# Swaps in an antibody Fv against a Blochmannia sulfurtransferase

The target was a sulfurtransferase from Blochmannia, possibly just one domain of it. The site was a mostly helical surface mixing aromatic, aliphatic and polar side chains.

Target sequence: MNQDKTNIITDLNGYLINTQDWNEKIAIKLAQSEGIILNSIHWKIIYFVRMFYQEYSMFPKIQTLINIIATQHNQKKGNSRYLIQLFPKKSVAQQIAKIAGLPKPKKCL

Starting Fv: VH: QVQLVESGGGVVKPGGSLRVSCVVSGFTFLISIMHWVRQAPGKGLEWVSSILALEGYTNYAESVKGRFTISRDNAKNSLYLQMNSLRAEDTAVYYCARVNELLGGHLVFDPWGQGTLVTVSS VL: QAVVTQPPSVSGAPGQRVIISCTGSGSNTLRGNSVHWYQQLPGTAPKLLIYGNNKRASGVPDRFSGSKSGTSASLAITGLQAEDEADYYCQSYLKGNPAVFGGGTKLTVL

Modelled complex:
């Protein structure tokens, strides 16, 4: 049994203040606030972007995420429309970063 | 079964060059971040370099920047470390290791190869 | 490996419990960062033991456990066996270094 709401400190836009506080329970709550129930494909993307950020100190290009999905699943799911279905708000990158407990991505460059 | 097999270690003089290789099987190399980690004789583990095979993103420890180059050949499921301007302190067993993405998105190495010894001596 | 500290050695008799610590030093802190543990048997490559502070890797017996408290992490081994004699390394993510290892702890089984 763990305390849920008292340990989540976010900015006004819902990004974790300290990305090092992130865990899977926090991710579920961040996703719920975005209207998302995380499935196995969501988790693979979330884990990849967290791993990538730890390695390179940057958010990966959206095309990289599309290529990851295409490599692990079939090409029907390796496209931007499927990624938008998984993360449907106005910026896919921003929504993923928020749920993954990463800083807000700069505009995709 | 996942396997990582290093090769190409040997004896080289200071200032020399050597390339070590790692051939992998049993997992999807293309989407993996592969690492080199070294261990000087009788010493601890030191991270050296990493590469994402799919898109060639690389990273290096400060101690090797400008001297070492990590690369891969995706068709051969092979990882390489080109080591130039070698120094005595580069003497170590060089391991290749895979980040296991299924372990919660952590930068954890699972598995490791058995290593290849590089000796830099005059 | 200056920024993450482990005791250089620990020892215990068969059947006993030992604890190996992993502590961040200087401006390094383990708060929010996961700590991972590797076992290196003599003459072999390291093997993943514990990841994410307290999760056992596949095939690791439950007598191995990990924990984290504030700026420190611990690996506990209960029911100590002769084959546990090895070097143990903690690993974390630290600013400027994606994979920082502790200096290692030699476990001797008496």
């Amino acid at each position: 049994m763990n305390q849920d709401k008292t340990n989540i400190i976010t900015d006004l836009n819902g990004y974790l203040i300290n990305t090092q506080d992130w865990n899977e329970k926090i991710a579920i709550k961040l996703a719920q606030s975005e209207g998302i129930i995380l499935n196995s494909i969501h988790w693979k993307i979330i884990y990849f972007v967290r791993m990538f950020y730890q390695e390179y100190s940057m958010f990966p290009k959206i095309q990289t995420l599309i290529n990851i999905i295409a490599t692990q699943h079939n090409q029907k799911k390796g496209n931007s429309r499927y990624l938008i279905q998984l993360f449907p708000k106005k910026s896919v990158a921003q929504q993923i970063a928020k749920i993954a407990g990463l800083p807000k991505p700069k505009k995709c460059l | 079964q996942v396997q990582l097999v290093e090769s190409g270690g040997g004896v080289v003089k200071p200032g020399g060059s050597l390339r070590v290789s790692c051939v992998v099987s049993g997992f999807t190399f293309l989407i993996s971040i592969m690492h080199w980690v070294r261990q000087a004789p009788g010493k601890g583990l030191e991270w050296v370099s990493s590469i994402l095979a799919l898109e060639g993103y690389t990273n290096y420890a400060e101690s090797v920047k400008g001297r070492f180059t990590i690369s891969r050949d995706n068709a051969k499921n092979s990882l390489y470390l080109q080591m130039n301007s070698l120094r005595a302190e580069d003497t170590a067993v060089y391991y290749c290791a895979r980040v296991n993405e299924l372990l919660g998105g952590h930068l954890v190495f699972d598995p490791w190869g058995q290593g290849t010894l590089v000796t830099v001596s005059s | 490996q200056a920024v993450v500290t482990q005791p250089p050695s620990v020892s215990g008799a068969p059947g006993q419990r030992v604890i190996i610590s992993c502590t961040g030093s200087g401006s390094n802190t383990l708060r929010g960062n996961s700590v991972h543990w590797y076992q290196q048997l003599p003459g072999t490559a390291p093997k993943l033991l514990i990841y994410g502070n307290n999760k056992r890797a596949s095939g690791v017996p439950d007598r191995f456990s990990g924990s984290k408290s504030g700026t420190s992490a611990s690996l506990a081994i209960t029911g100590l066996q002769a084959e546990d004699e090895a070097d143990y390394y903690c690993q974390s993510y630290l600013k400027g270094n994606p994979a920082v290892f502790g200096g290692g702890t030699k476990l001797t089984v008496l």

Numbering runs sequentially along each chain, and binder residues carry a VH or VL label. All structures and binding changes here were computed predictions, with nothing measured. Each variant was made from, and compared with, the best design so far, called the template.

## VH S50H

VH S50H was predicted to leave the binder far looser than the template. The CDR-H2 serine had hydrogen-bonded to target E55, but with histidine no reliable complex emerged. The larger ring may have lacked room in these surroundings.

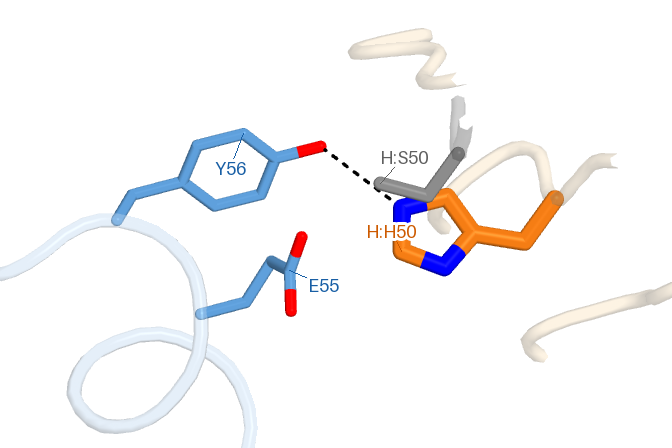
VH S50H beside target E55 and Y56, with the old side chain gray, the new one orange and target residues blue. Dashes in these pictures mark polar contacts in a single prediction; the description keeps to bonds found in a majority of the models.

## VH I31V and VH L103K

Together, VH I31V and VH L103K were predicted to improve binding. In CDR-H1, valine packed against target I68, T71 and Q72, just as isoleucine had. In CDR-H3, the leucine had made no steady contact, and the lysine only grazed target E24.

The backbone of neighboring VH G104 gained a hydrogen bond to target E24, while VH E101 picked up target Y47 and VH L107 picked up target M51. VH N59 and VL P98 lost their contacts with target E55. A positive charge near the glutamate may have helped settle CDR-H3, though neither swap was isolated here. Both went into the template.

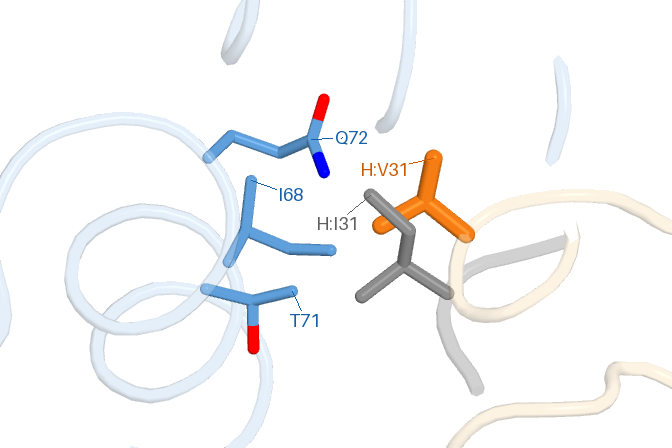
VH I31V with target I68, T71 and Q72.

## VH S50H

In this VH S50H variant, predicted binding was much weaker than in the updated template. The serine had only brushed target E55 here, yet histidine again gave no trustworthy pose. That pointed more toward trouble fitting the ring than toward losing a serine contact.

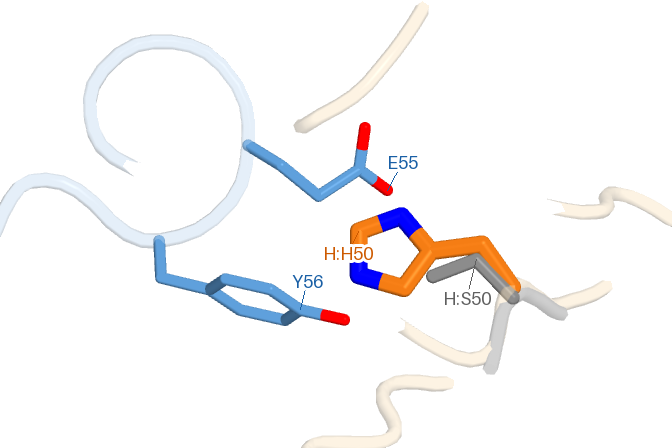
VH S50H laid onto the earlier design's pose, with target E55 and Y56.

## VL S34Q

VL S34Q left modelled binding on par with the template. The CDR-L1 serine had hydrogen-bonded to target Q20, which the longer glutamine scarcely reached. A new hydrogen bond from the VL G96 backbone to target S57 may have compensated. The serine stayed.

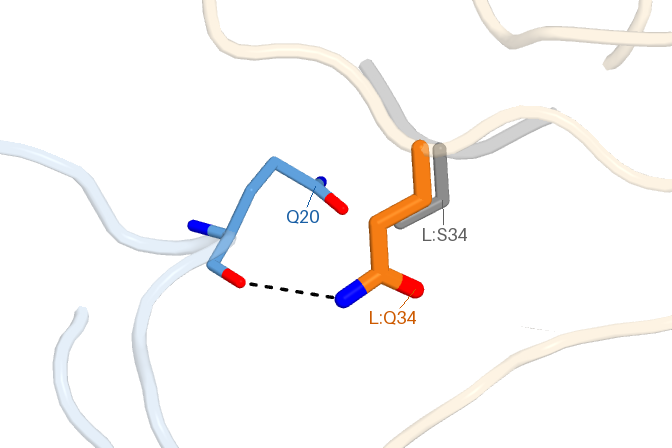
VL S34Q next to target Q20.

## VH Y57N

VH Y57N was expected to impair binding severely. This CDR-H2 tyrosine had lain against target F52, Y56 and M58, with a backbone hydrogen bond to target Y56. The asparagine variant could not be placed with confidence. A small amide presumably could not replace a broad ring on that aromatic, greasy patch.

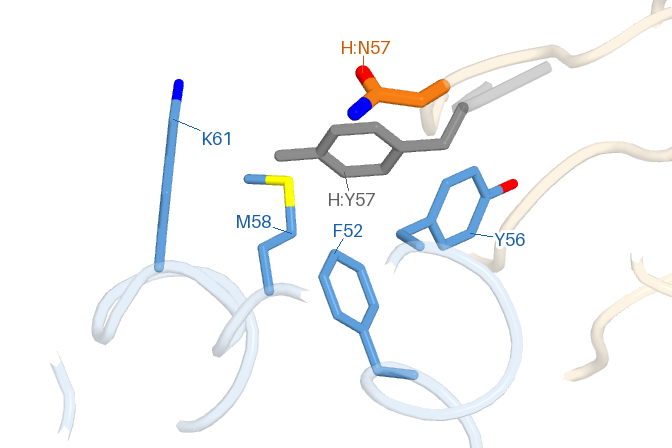
VH Y57N with target F52, Y56, M58 and K61.

## VH E101V and VH L107S

With VH E101V and VH L107S, both in CDR-H3, the modelled interaction was stronger than in the template. The glutamate had packed on target Y47, whereas valine covered both Y47 and M51. The serine gave up leucine's packing on target M51 and Q54 but made a backbone hydrogen bond to Q54. VL P98 also regained its contact with target E55.

Replacing a charge with a hydrophobic group against tyrosine and methionine made chemical sense, although the credit belonged to the pair. Both swaps were carried forward.

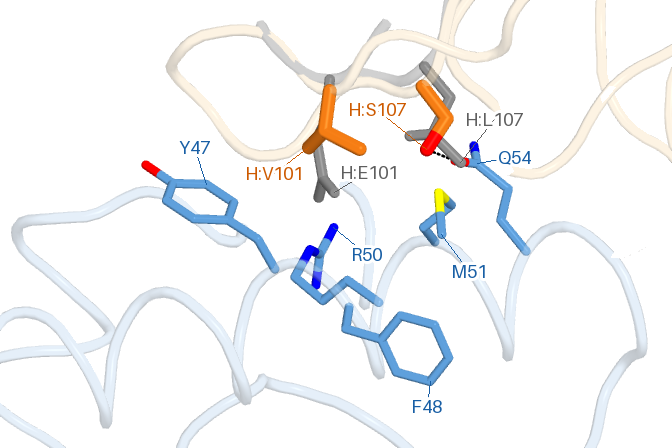
VH E101V and VH L107S with target Y47, F48, R50, M51 and Q54.

## VH T28Q and VH H35N

The variant carrying VH T28Q and VH H35N, both in CDR-H1, was predicted to bind about as well as the template. The threonine had skimmed target T71, and glutamine instead packed on target Q72. The histidine's hydrogen bond to target E55 dwindled to a faint contact with asparagine. A gain may have offset a loss, or both may have mattered little. Neither was kept.

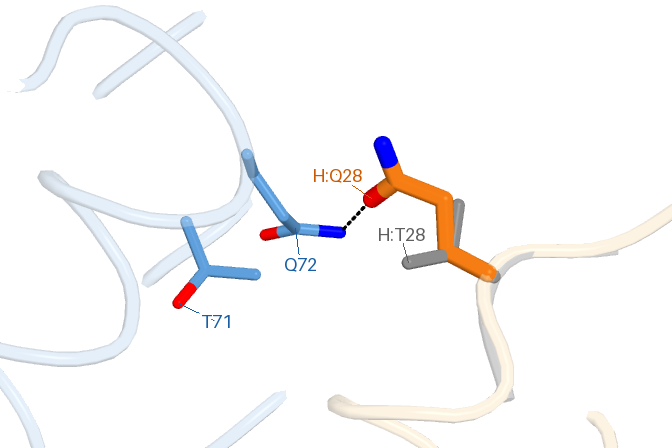
VH T28Q near target T71 and Q72.

## VH L52E and VL G32K

VH L52E with VL G32K did major damage to computed binding, and no dependable pose was found. The CDR-H2 leucine had packed on target F48 and F52 and made a backbone hydrogen bond to target Y56. The CDR-L1 glycine had hardly met target Q20. Burying a carboxylate against phenylalanines seemed the likelier problem, but the lysine could not be cleared.

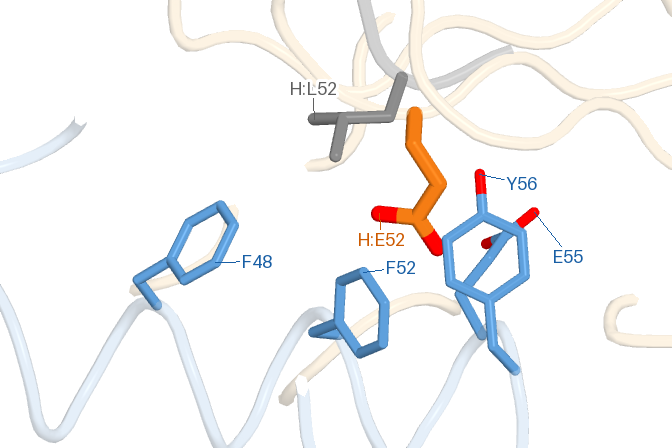
VH L52E laid onto the earlier design's pose, with target F48, F52, E55 and Y56.

## VH S50H

In this VH S50H variant, binding was predicted to be stronger than in the template. Histidine kept the hydrogen bond that serine made to target E55 and added packing against target E55 and Y56. It joined the template.

The only changes since this swap was last tried were VH E101V and VH L107S. VH L107 had touched target E55 in the starting design, so shrinking it may have made room for the ring, though that remained an inference. The same swap could evidently fare very differently once other residues had changed.

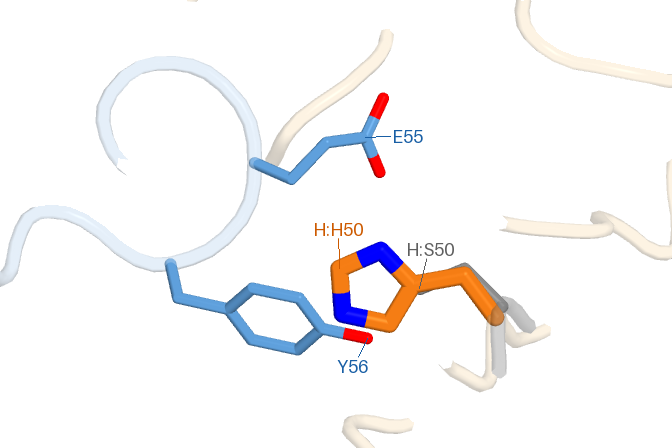
VH S50H with target E55 and Y56.

## VH V31I

Reverting with VH V31I was expected to leave the binder about as tight as the template. Both side chains packed on target I68, T71 and Q72, and the variant added a contact between VH Y57 and target M58. The extra methyl group seemed unimportant, hinting that VH L103K had driven the earlier paired gain. Valine remained.

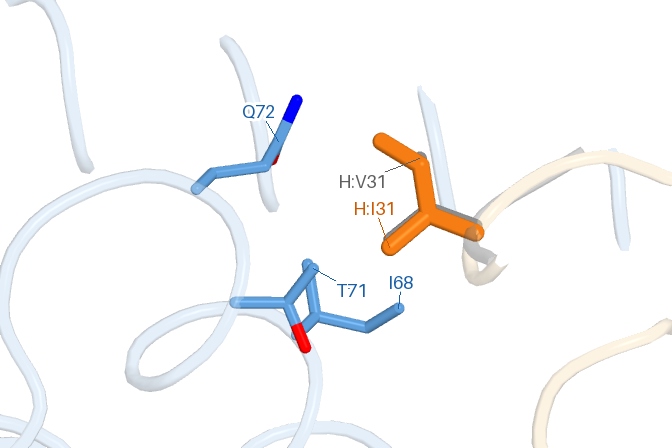
VH V31I against target I68, T71 and Q72.

## VH G105D and VL G32S

VH G105D plus VL G32S was predicted to impair binding. The CDR-H3 glycine had sat lightly against target W22, E24, Y47 and R50, and the VL glycine against target Q20. Neither replacement held a steady contact, and the pose shifted.

VH V31 lost target I68, and VH I33 lost target E55 and Y56. Gains elsewhere, including a hydrogen bond from VH H50 to target Y56, apparently fell short. Either glycine may have allowed a close approach or a backbone shape that its replacement disfavored.

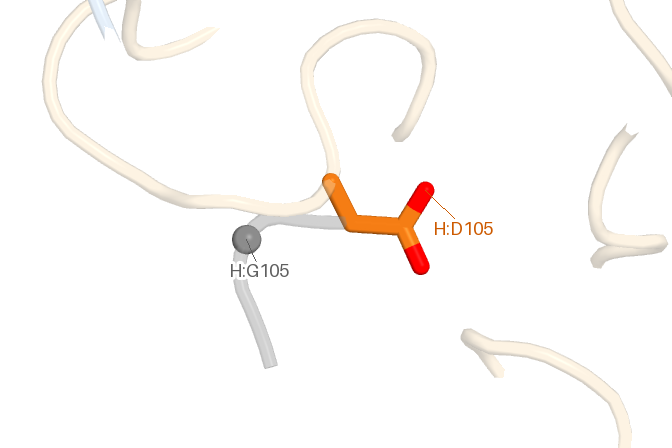
VH G105D, with the old binder laid onto the new pose and no target residue close enough to draw.

## VH L52M and VH G105L

In the VH L52M and VH G105L variant, computed binding was far weaker than in the template. Methionine kept leucine's packing on target F48, F52 and Y56 but lost the backbone hydrogen bond to Y56. VH L105 packed on target R50, in place of the glycine's light contacts.

The pose moved, and CDR-H1 traded partners: VH V31 exchanged target Q72 for N67, and VH I33 exchanged target M51 for F48. Added bulk in CDR-H3 may have displaced the Fv, but the methionine could also have contributed.

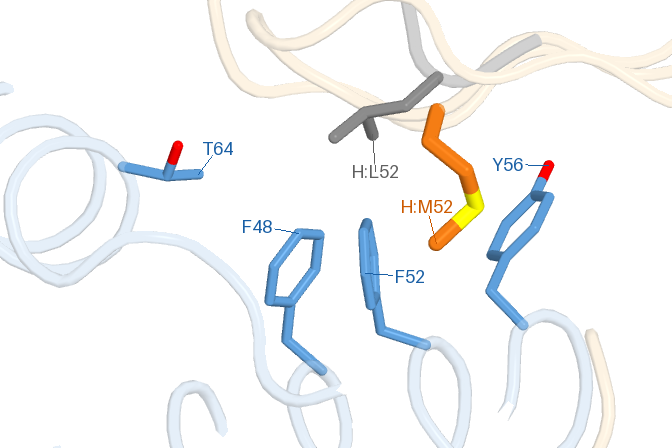
VH L52M with target F48, F52, Y56 and T64.

## VH G104F

VH G104F was predicted to make the binder much looser than the template. The glycine's backbone had hydrogen-bonded to target E24, and phenylalanine left no credible docking arrangement. The ring may have blocked that close approach, or the loop may have needed glycine's backbone freedom.

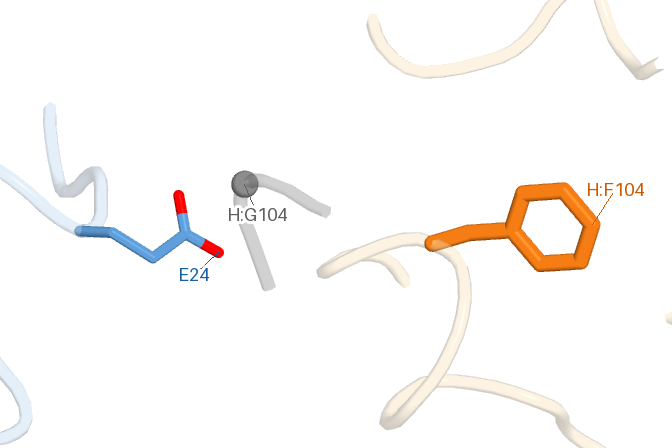
VH G104F laid onto the earlier design's pose, near target E24.

## VH H35A and VH G105L

Combining VH H35A and VH G105L sharply weakened predicted binding, and the complex could not be modelled reliably. Alanine removed a ring that had both hydrogen-bonded to and packed on target E55. Leucine again added bulk where glycine had lightly met target W22, E24, Y47 and R50. Since asparagine had been tolerated at VH 35 in an earlier pair, the histidine could not be called essential.

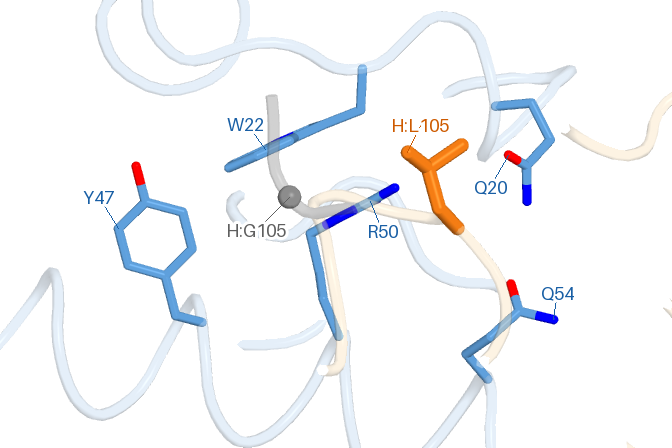
VH G105L laid onto the earlier design's pose, with target Q20, W22, Y47, R50 and Q54.

## VH V101T

In the VH V101T variant, predicted binding fell far below the template's, with no convincing pose. Valine had packed on target Y47 and M51. Threonine has nearly the same shape but replaces a methyl with a hydroxyl, so this spot seemed to prefer a nonpolar group. The contacts did not explain the size of the drop, given that earlier templates had docked with glutamate here.

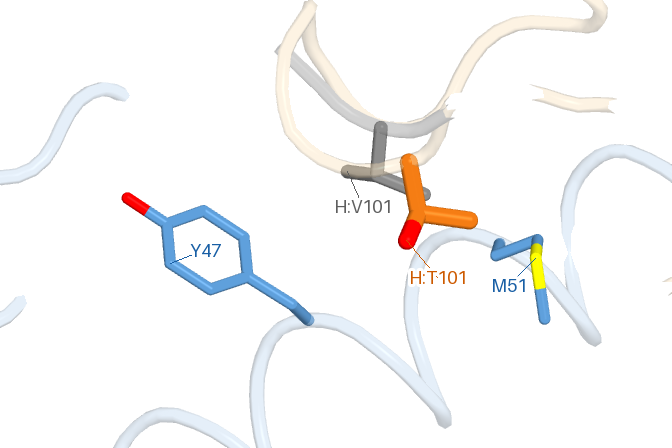
VH V101T laid onto the earlier design's pose, with target Y47 and M51.

## VH L52R and VH L54M

VH L52R with VH L54M left modelled binding far looser than in the template, and the placement became uncertain. In CDR-H2, VH L52 had nestled against target F48, F52 and Y56, while VH L54 had packed on target N67 and I68. A charge among the aromatics was again the main suspect, though the methionine's share was unknown.

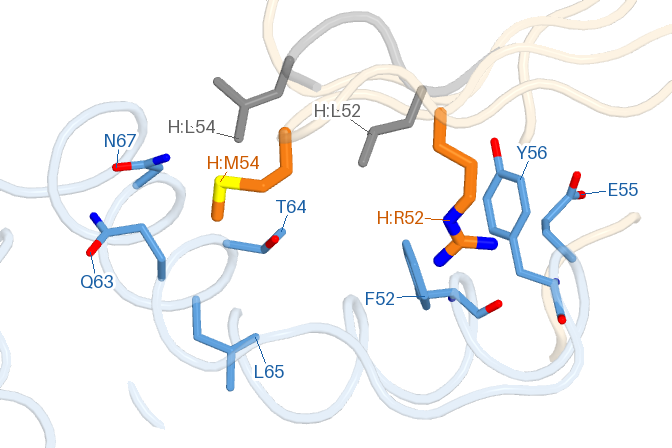
VH L52R and VH L54M laid onto the earlier design's pose, with target F52, E55, Y56, Q63, T64, L65 and N67.

## VL S34Y

VL S34Y was expected to make little difference to binding. Serine had hydrogen-bonded to target Q20 through both its backbone and its side chain. Tyrosine instead packed on that glutamine and hydrogen-bonded to its backbone. As with VL S34Q, the position seemed accommodating, and serine was retained.

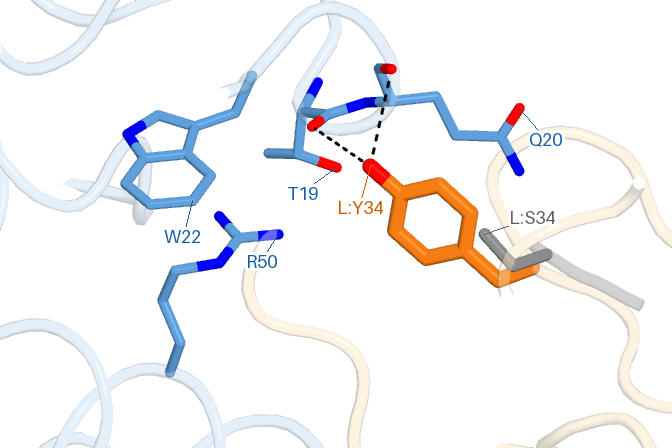
VL S34Y with target T19, Q20, W22 and R50.

## The resulting design

The best design carried VH I31V, S50H, E101V, L103K and L107S, with VL unchanged. Its interface was modelled confidently, and it was predicted to bind far better than the starting Fv.

Final sequence: VH: QVQLVESGGGVVKPGGSLRVSCVVSGFTFLVSIMHWVRQAPGKGLEWVSHILALEGYTNYAESVKGRFTISRDNAKNSLYLQMNSLRAEDTAVYYCARVNVLKGGHSVFDPWGQGTLVTVSS VL: QAVVTQPPSVSGAPGQRVIISCTGSGSNTLRGNSVHWYQQLPGTAPKLLIYGNNKRASGVPDRFSGSKSGTSASLAITGLQAEDEADYYCQSYLKGNPAVFGGGTKLTVL

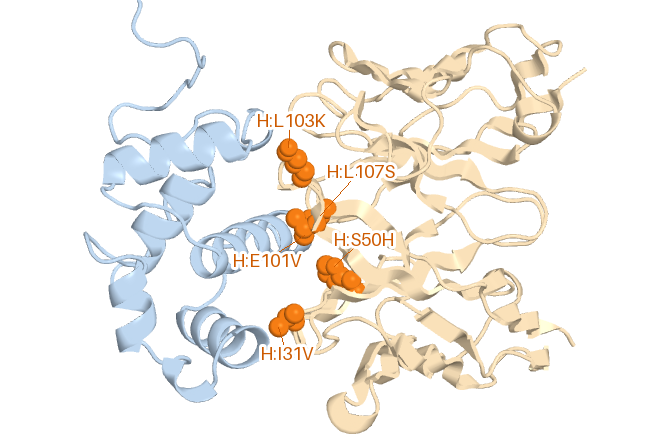
The whole final complex, with the target pale blue, the binder pale orange and side chains that differ from the start as orange spheres.

## What this target wants from a binder

The predictions favored hydrophobic cover on the target's helical face. VH L52 and the aromatic VH Y57 covered the patch around target F52 and Y56, each adding a backbone hydrogen bond to Y56. VH V101 met target Y47 and M51, with VH I33 and VH V99 also on M51. Either valine or isoleucine at VH 31 suited target I68, T71 and Q72.

Among polar contacts, the predictions favored hydrogen-bonding partners for target E55, supplied by VH H35 and VH H50. The latter paid off only once VH V101 and the small VH S107 were present. VH G104 reached target E24 through its backbone, in a loop that also carried VH K103. The binder's own VH E55 hydrogen-bonded to target T64 and N67 but was never varied. VL 34, facing target Q20, accepted serine, glutamine or tyrosine.

The predictions argued against a small polar residue at VH 57, a hydroxyl at VH 101 and bulk at VH 104. They also disfavored charge at VH 52 and replacing VH G105, though those swaps were only seen in pairs.